The target was a polymerase beta nucleotidyltransferase domain-containing protein.

Target sequence: MTCDSRVQPLLRNIVEQAKGDATILAVMLFGSTARGEQHPDSDVDICLVLEPGTYAPEVLMDTRLGYLAAFPADIQIFQQLPIYIRQRVLKEGKVLWCRDEDALYDLAWRTVQAFDDFKPLYDRYLDEVARDRP

Starting nanobody sequence: QVQLQESGGGLVQAGGSLRLSCAASGRGYKIVPMGWFRQAPGKEREFVAAVQMSSGKIYNADSVKGRFTISRDNAKNTVSLQMNSLKPEDTAVYYCAALALNLRTGNFNLYWGQGTQVTVSS

Folding the sequences together gives this model.
Amino acid sequence: MTCDSRVQPLLRNIVEQAKGDATILAVMLFGSTARGEQHPDSDVDICLVLEPGTYAPEVLMDTRLGYLAAFPADIQIFQQLPIYIRQRVLKEGKVLWCRDEDALYDLAWRTVQAFDDFKPLYDRYLDEVARDRP
Amino acid sequence: QVQLQESGGGLVQAGGSLRLSCAASGRGYKIVPMGWFRQAPGKEREFVAAVQMSSGKIYNADSVKGRFTISRDNAKNTVSLQMNSLKPEDTAVYYCAALALNLRTGNFNLYWGQGTQVTVSS
């Protein structure tokens, strides 16, 4: 009950700020905290999922930095992540809150579909990295 | 775990029709979208059609638009694909797919059926 007691208020506060920010579609927890493996030294990993749309890179960065400045958590923006990380957030994370379930579900489907198209190239890349080529 | 059962494949002449069906089972999951992919010999798997089980929103690949119609029975977690005006290039193994939200853990997983063969002869 100890580490969870400190983490729950943090997660609640992040979600409350996201509720007041119309650009945020959902808040997801991921990493060791989402798996119940949080260590006292572990960061809380949060992924903010923005509403579908086209964003200037500066808008995405300003959003991320605003949350990093306000909360002691590792903050990522879903739309800034490579497709293989987006897929992992969906597969391994936990939805804490979402503004619109149908919009989140559509984004999740599009992400999984896009990753499925990408996966053969990604698997080849991982095999080459594991071989430690000179 | 979510399990998917396809049915309805077979051999048909060009210009003909087939109807595929897929049912999802699995307690503790919400089926989010459900639909179909296909894979022809020697080619990459490609998306065909899907439907969002809750909203009814439909997704279609351009190659099948106007010829294939997907429908859902949300109460049975079942989707059907009506395939009309079939062409030899539609020949493939058709895989049912479902994205499921685990209601206990809050994460998404993609599940696949074992596939059903569709063969369109000229």
């Amino acid at each position: 009950m100890t580490c969870d007691s400190r983490v729950q208020p943090l997660l609640r506060n992040i979600v409350e700020q996201a509720k007041g920010d119309a650009t945020i579609l959902a808040v997801m927890l991921f990493g060791s905290t989402a798996r119940g493996e949080q260590h006292p030294d572990s960061d809380v990993d949060i992924c903010l999922v923005l509403e579908p749309g086209t964003y200037a890179p500066e808008v995405l960065m300003d959003t991320r930095l605003g949350y990093l400045a306000a909360f002691p958590a590792d903050i990522q923006i879903f739309q800034q992540l490579p497709i293989y990380i987006r897929q992992r957030v969906l597969k391994e994370g936990k939805v804490l809150w979402c503004r619109d379930e149908d919009a989140l579900y559509d984004l999740a489907w599009r992400t999984v579909q896009a990753f499925d198209d990408f996966k053969p190239l990604y698997d080849r890349y991982l095999d080459e990295v594991a071989r430690d080529r000179p | 775990q979510v399990q998917l059962q396809e049915s309805g494949g077979g051999l048909v002449q060009a210009g003909g029709s087939l109807r595929l069906s897929c049912a999802a089972s699995g307690r503790g999951y919400k089926i989010v979208p459900m639909g179909w992919f296909r894979q022809a010999p020697g080619k990459e798997r490609e998306f065909v059609a899907a439907v969002q089980m809750s909203s009814g929103k439909i997704y279609n690949a351009d190659s099948v638009k106007g010829r294939f119609t997907i429908s859902r029975d949300n109460a049975k977690n079942t989707v059907s694909l009506q395939m009309n005006s079939l062409k030899p290039e539609d020949t493939a193994v058709y895989y049912c797919a479902a994205l499921a939200l685990n209601l206990r853990t809050g994460n998404f997983n993609l599940y696949w059926g074992q596939g059903t063969q569709v063969t369109v002869s000229s």

All structures and binding outcomes described here were computed, and none was measured experimentally.

## Candidate 1: N107W

In the binder's CDR3 (numbered sequentially along the chain), N107 lay against target K91 and hydrogen-bonded to its backbone. With N107W, predicted binding was greatly reduced, and the starting design remained the running best. The complex could not be modelled with confidence. Tryptophan probably could not reproduce the bond made by the small amide, and its bulk may have been hard to accommodate.

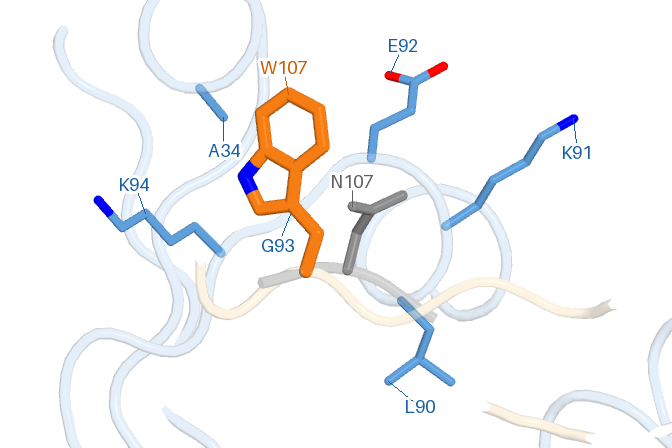
N107W near target L90, K91 and E92, with the old side chain in gray, the new one in orange and target residues in blue. In every panel, a dashed line is a polar contact in that particular model; only those that persist from model to model count as bonds in the text.

## Candidate 2: Y59D

Y59D replaced a CDR2 tyrosine that hydrogen-bonded to target D106 and rested against both D106 and W109. The candidate was predicted to bind more tightly and became the running best. D59 made no steady contact in this model, binder F47 lost its contacts with target W109 and Q113, and binder K57 lost its salt bridge to D106. These losses did not explain the gain, although a negative charge near target R110 may have helped.

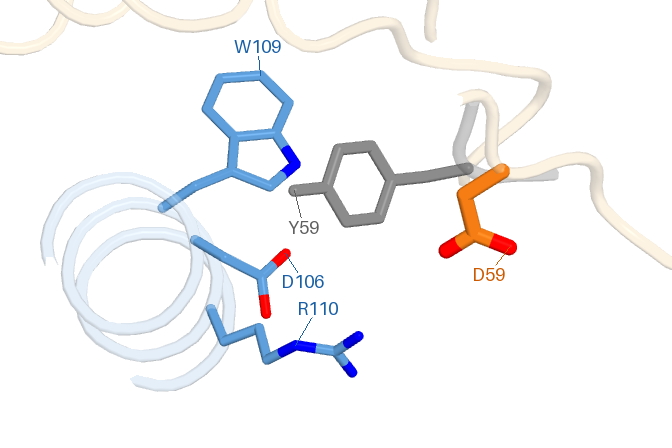
Y59D beside target D106, W109 and R110.

## Candidate 3: F108W

F108 in CDR3 sat among target L90, V95, L104, Y105 and A108, with a backbone hydrogen bond to L90. Enlarging it through F108W was predicted to impair binding severely, and the mutation was dropped. No reliable binding geometry emerged, suggesting that this largely hydrophobic pocket had too little room for an indole ring.

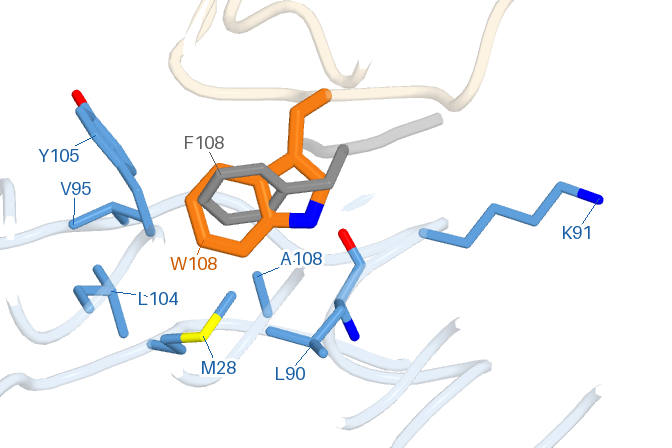
F108W among target L90, V95, L104, Y105 and A108.

## Candidate 4: Q52Y

Q52Y placed an aromatic ring at a CDR2 position where glutamine only grazed target Y105 and D106. In silico, it underperformed the running best by a wide margin. Y52 nevertheless touched and hydrogen-bonded to D106, and binder D59 gained a salt bridge to target R110. The added contacts did not account for the result, though fitting a rigid ring here may have carried a cost.

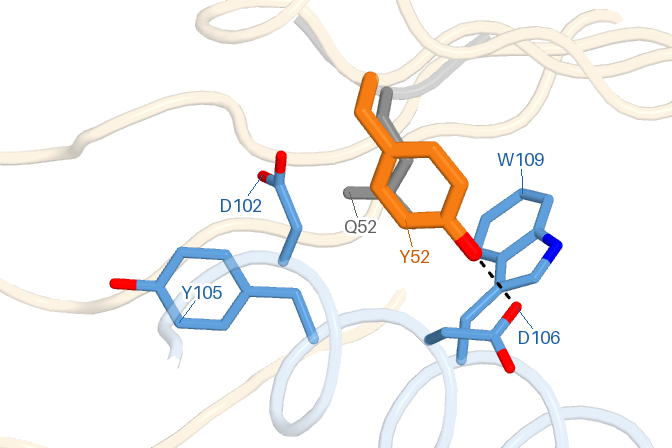
Q52Y with target D102, Y105, D106 and W109.

## Candidate 5: Q52L

The same glutamine, with its marginal contacts to target Y105 and D106, was next changed to leucine. Q52L was expected to reduce affinity and was not kept. L52 leaned on D106, and binder K57 recovered its salt bridge to that residue. Together with the tyrosine result, this suggested that a compact, polar amide suited the acidic surroundings better than a more hydrophobic group.

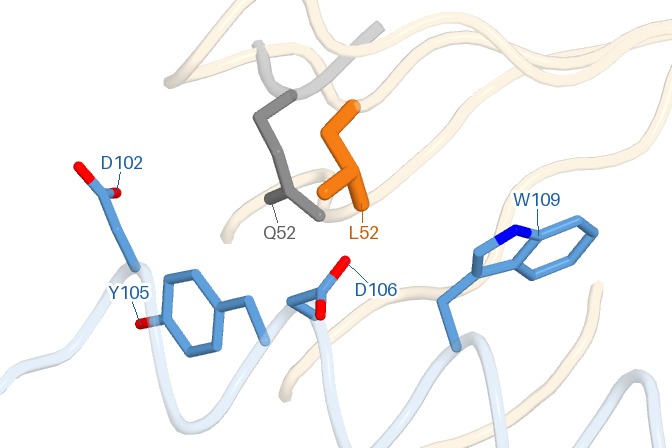
Q52L with target D102, Y105, D106 and W109.

## Candidate 6: N109P

N109P introduced proline into CDR3 in place of an asparagine that only brushed target K91. Predicted binding was reduced, so the running best stood. P109 had no stable contact. Binder F37, E44 and F47 gained contacts with target D116, P120 and Q113, respectively, but binder F108 lost touch with target A108. Proline restricts the backbone and may have shifted the neighbouring phenylalanine in its pocket.

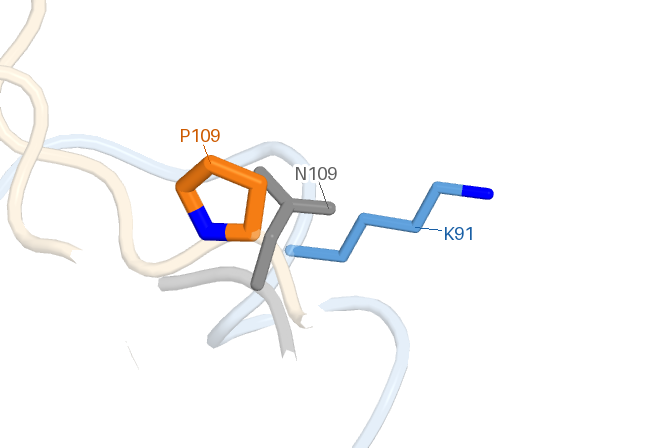
N109P near target K91.

## Candidate 7: S55R

S55 in CDR2 made only glancing contact with target D102. The S55R candidate was predicted to bind far more weakly and was set aside. R55 did lie against D102 and form a salt bridge with it, so the contacts left the loss unexplained. Possibly the cost of confining a long, charged side chain outweighed the benefit of the ion pair.

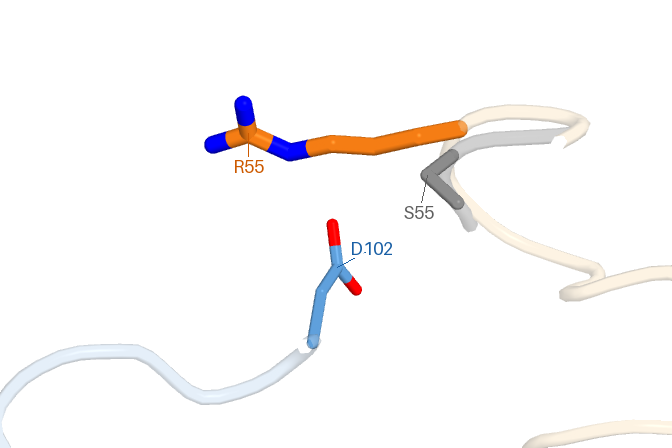
S55R beside target D102.

## Candidate 8: F108L

F108L put a smaller, aliphatic side chain into the pocket formed by target L90, V95, L104, Y105 and A108. Predicted binding was sharply reduced, and phenylalanine was retained. L108 still touched L90, V95 and Y105, but lost L104, A108 and the backbone bond to L90. Binder L99 and L101 also parted from target W109 and Y105, and binder N107 lost its bond to target K91. New contacts from binder F47 and S55 did not compensate. The phenyl ring thus appeared to position much of CDR3.

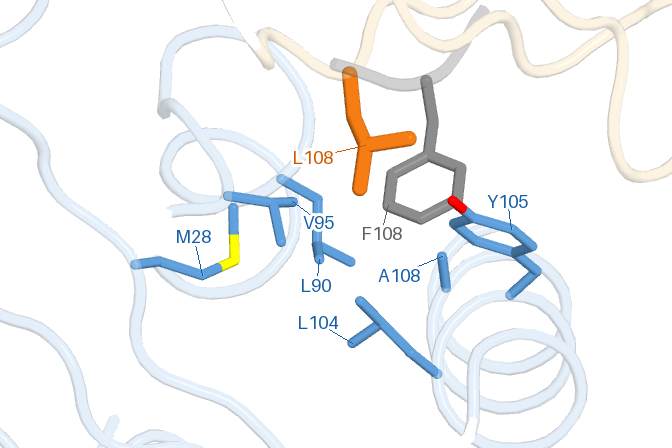
F108L among target L90, V95, L104, Y105 and A108.

## Candidate 9: V32L

In CDR1, V32 rested on target Y105, and V32L extended it by one carbon. The candidate heavily underperformed the running best in silico. L32 still met Y105, but binder L101 no longer did. The longer side chain may have displaced this CDR3 residue from the tyrosine they had shared.

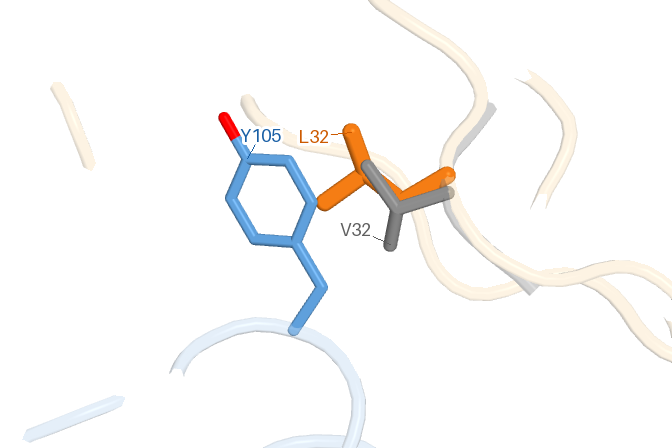
V32L against target Y105.

## Candidate 10: F108Y

F108Y added a hydroxyl to the CDR3 ring lodged among target L90, V95, L104, Y105 and A108. It was expected to reduce affinity greatly and was discarded. The binder could not be placed on the target with confidence. Burying a hydroxyl without a partner is costly, and the tryptophan, leucine and tyrosine results together implied a pocket closely matched to phenylalanine in shape and polarity.

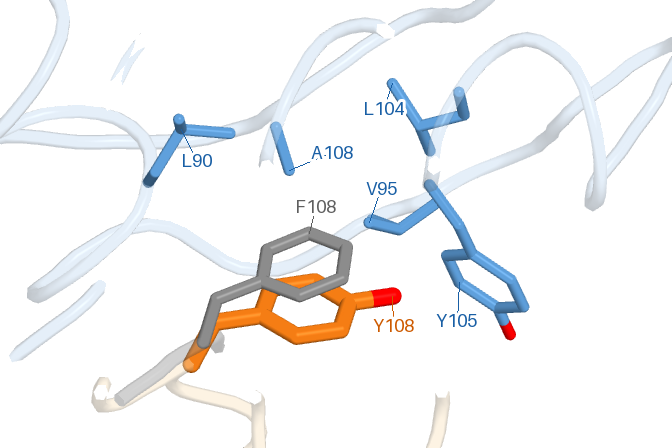
F108Y among target L90, V95, L104, Y105 and A108.

## Candidate 11: K30H

K30 in CDR1 formed a salt bridge with target E101 and lay along Y105. K30H was predicted to impair binding, leaving the running best in place. Histidine preserved the Y105 contact but not the salt bridge. Being shorter and mostly uncharged, it was probably a poorer partner for the glutamate.

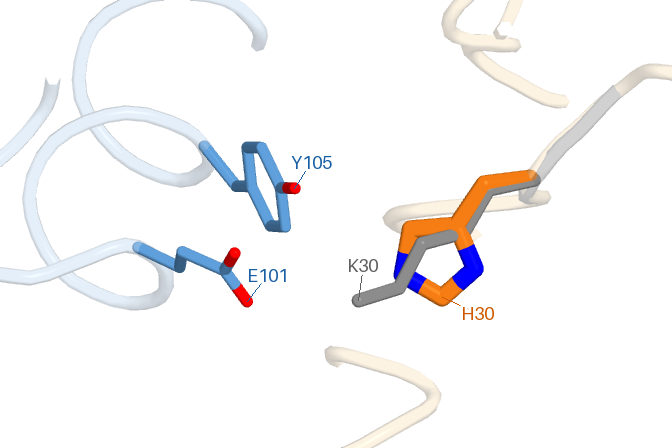
K30H with target E101 and Y105.

## Candidate 12: Q52R

Q52R brought a positive charge to the CDR2 site where glutamine lightly touched target Y105 and D106. This candidate was predicted to bind much more weakly and was not carried forward. Its placement was too uncertain to assign contacts. Although the nearby target aspartates offered complementary charge, arginine, like tyrosine, may have been too large for the site.

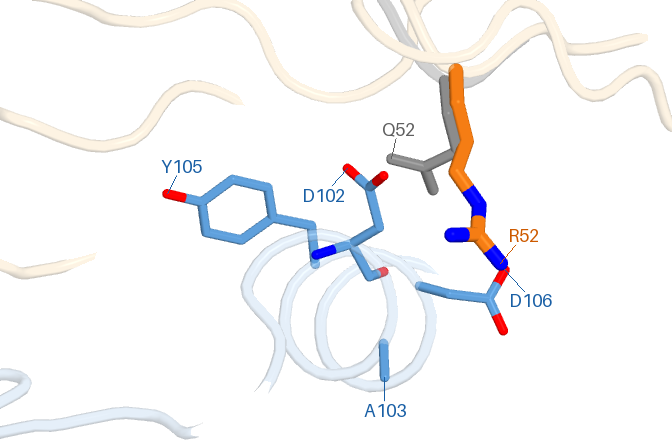
Q52R near target D102, A103, Y105 and D106.

## Candidate 13: N107D

N107D converted the CDR3 amide that touched target K91 and bonded to its backbone into a carboxylate of similar size. Predicted binding was strongly reduced, and asparagine stayed. As with tryptophan, no dependable model of the complex resulted. Aspartate's side chain cannot donate a hydrogen bond to a backbone carbonyl, so both results pointed to a need for a small donor here.

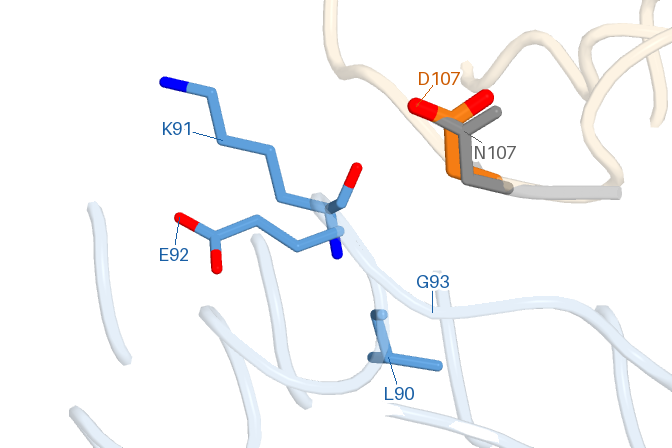
N107D near target L90, K91, E92 and G93.

## Candidate 14: L110S

L110, late in CDR3, made a hydrophobic contact with target V112. The L110S candidate underperformed the running best in silico. Serine made no lasting contact, presumably because it was too short and polar to cover the valine.

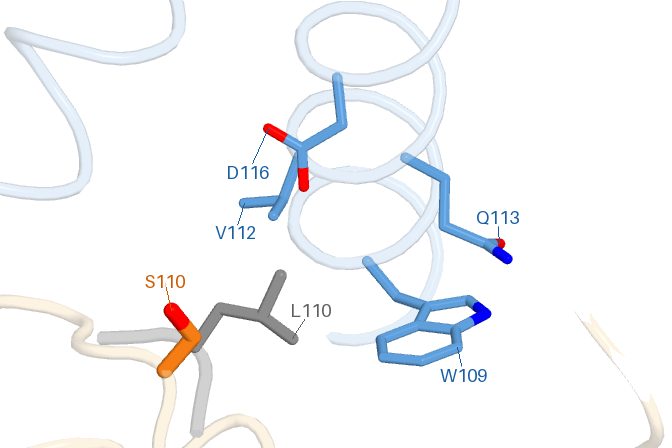
L110S with target W109, V112, Q113 and D116.

## Candidate 15: G106R

G106R added a long side chain to a CDR3 glycine whose backbone hydrogen-bonded to that of target V95. The mutation was predicted to improve binding and joined Y59D in the running best. R106 kept the backbone bond and also lay against target K94 and V95. Since K94 is itself positive, the benefit more likely came from added packing along this strand than from charge pairing.

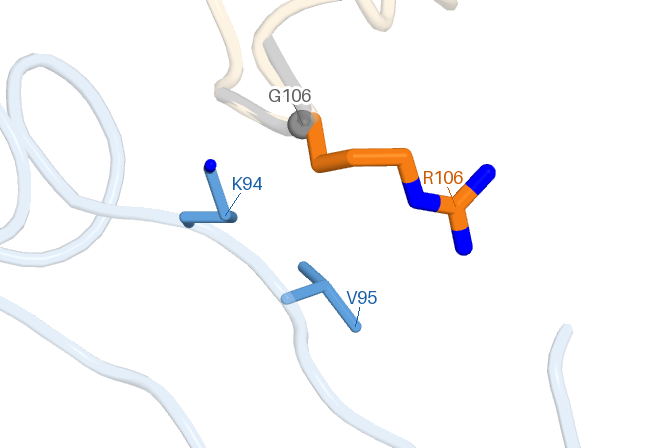
G106R alongside target K94 and V95.

## Candidate 16: A50P

A50 in CDR2 touched the ring of target W109. With A50P the binder was predicted to bind more weakly, so alanine was kept. P50 made no steady contact, and the links from binder F37, R45 and S54 to target Q113, D116 and D102, respectively, were lost. Binder K30 and P33 gained contact with target Y105, and binder F47 with Q113. Such scattered changes suggested that proline distorted the local backbone and altered how the binder sat.

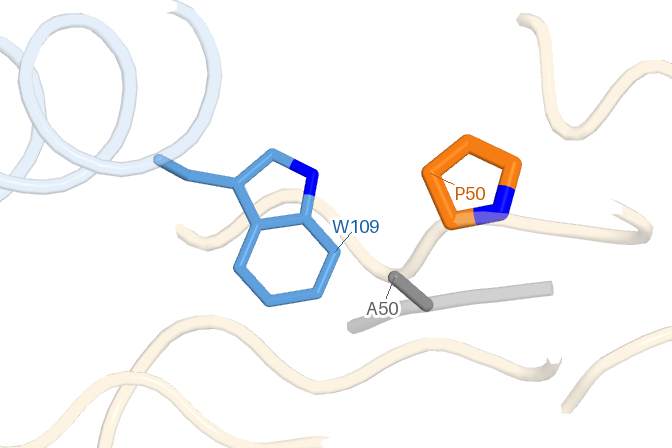
A50P beside target W109.

## Candidate 17: P33V

P33V exchanged a CDR1 proline that rested on target W109 for valine. It was expected to enhance affinity and was added to the running best. V33 maintained the W109 contact, binder K30 gained contact with target Y105, and binder Q52 now hydrogen-bonded to both the backbone and the side chain of target D102. Binder F37 lost contact with target Q113. Removing the proline may have let CDR1 and the adjacent CDR2 settle more favorably against the helix.

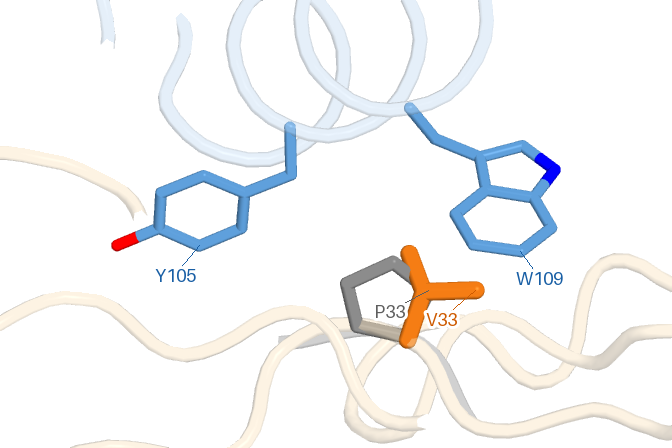
P33V with target Y105 and W109.

## Candidate 18: S55H

S55H placed histidine at the CDR2 position where serine skimmed target D102. Predicted binding was essentially unchanged, and the running best kept its serine. H55 lay against D102 and hydrogen-bonded to target D106, with no evident net gain. The position thus seemed to tolerate some added bulk, making arginine's length or charge the likelier cause of the earlier loss.

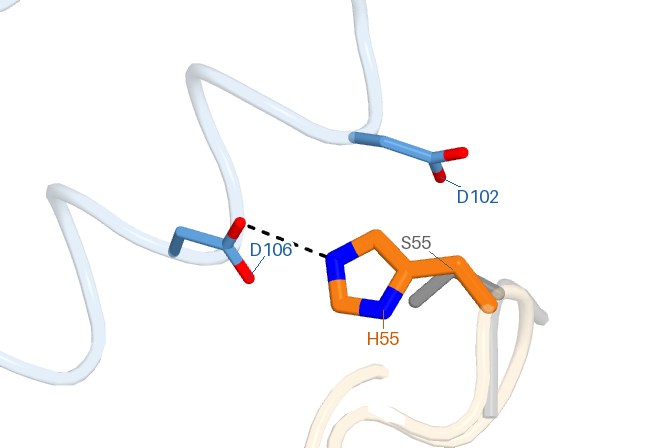
S55H near target D102 and D106.

## The final design and the target's preferences

The best design overall carried P33V/Y59D/G106R and was predicted to bind far more tightly than the starting nanobody.

Final sequence: QVQLQESGGGLVQAGGSLRLSCAASGRGYKIVVMGWFRQAPGKEREFVAAVQMSSGKIDNADSVKGRFTISRDNAKNTVSLQMNSLKPEDTAVYYCAALALNLRTRNFNLYWGQGTQVTVSS

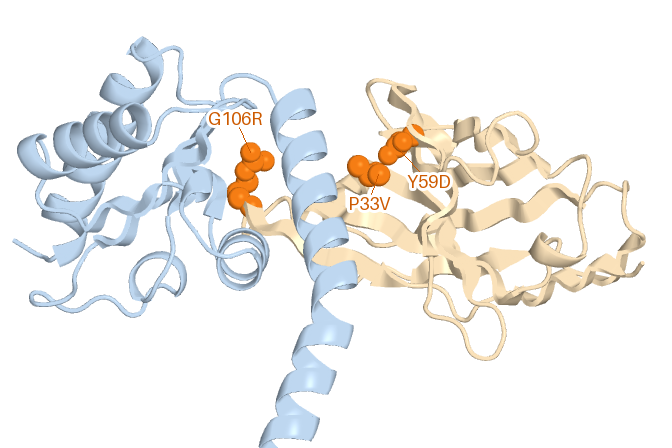
The final complex, with the target in pale blue, the binder in pale orange and the side chains of P33V/Y59D/G106R as orange spheres.

The final interface was modelled with confidence. In it, binder D59 formed a salt bridge with target R110, consistent with an electrostatic benefit from Y59D, and the contacts that binder F47 and K57 had lost with that mutation were present again.

In CDR3, the predictions favored phenylalanine at 108 for the pocket around target L90, L104, Y105 and A108, and asparagine at 107 for the backbone of K91. They also favored arginine at binder position 106, lying along the target strand at K94 and V95, and leucine at 110 to cover target V112.

Along the target helix, the predictions favored compact hydrophobic side chains, with binder V32 on Y105 and binder V33 and A50 on W109, supported by the binder's F37, F47, L99 and L101. The polar margin was best served by binder Q52 and S54 at target D102, and by binder K57, D59 and R45 opposite target D106, R110 and D116. Lysine was preferred to histidine at binder position 30, while serine and histidine did about equally well at 55.

The changes to avoid in the binder, by these predictions, were altering the size or polarity of F108, replacing the amides at 52 and 107, lengthening V32, placing arginine at 55, and introducing proline at 50 or 109. A new hydrogen bond or salt bridge was not by itself enough to improve predicted binding.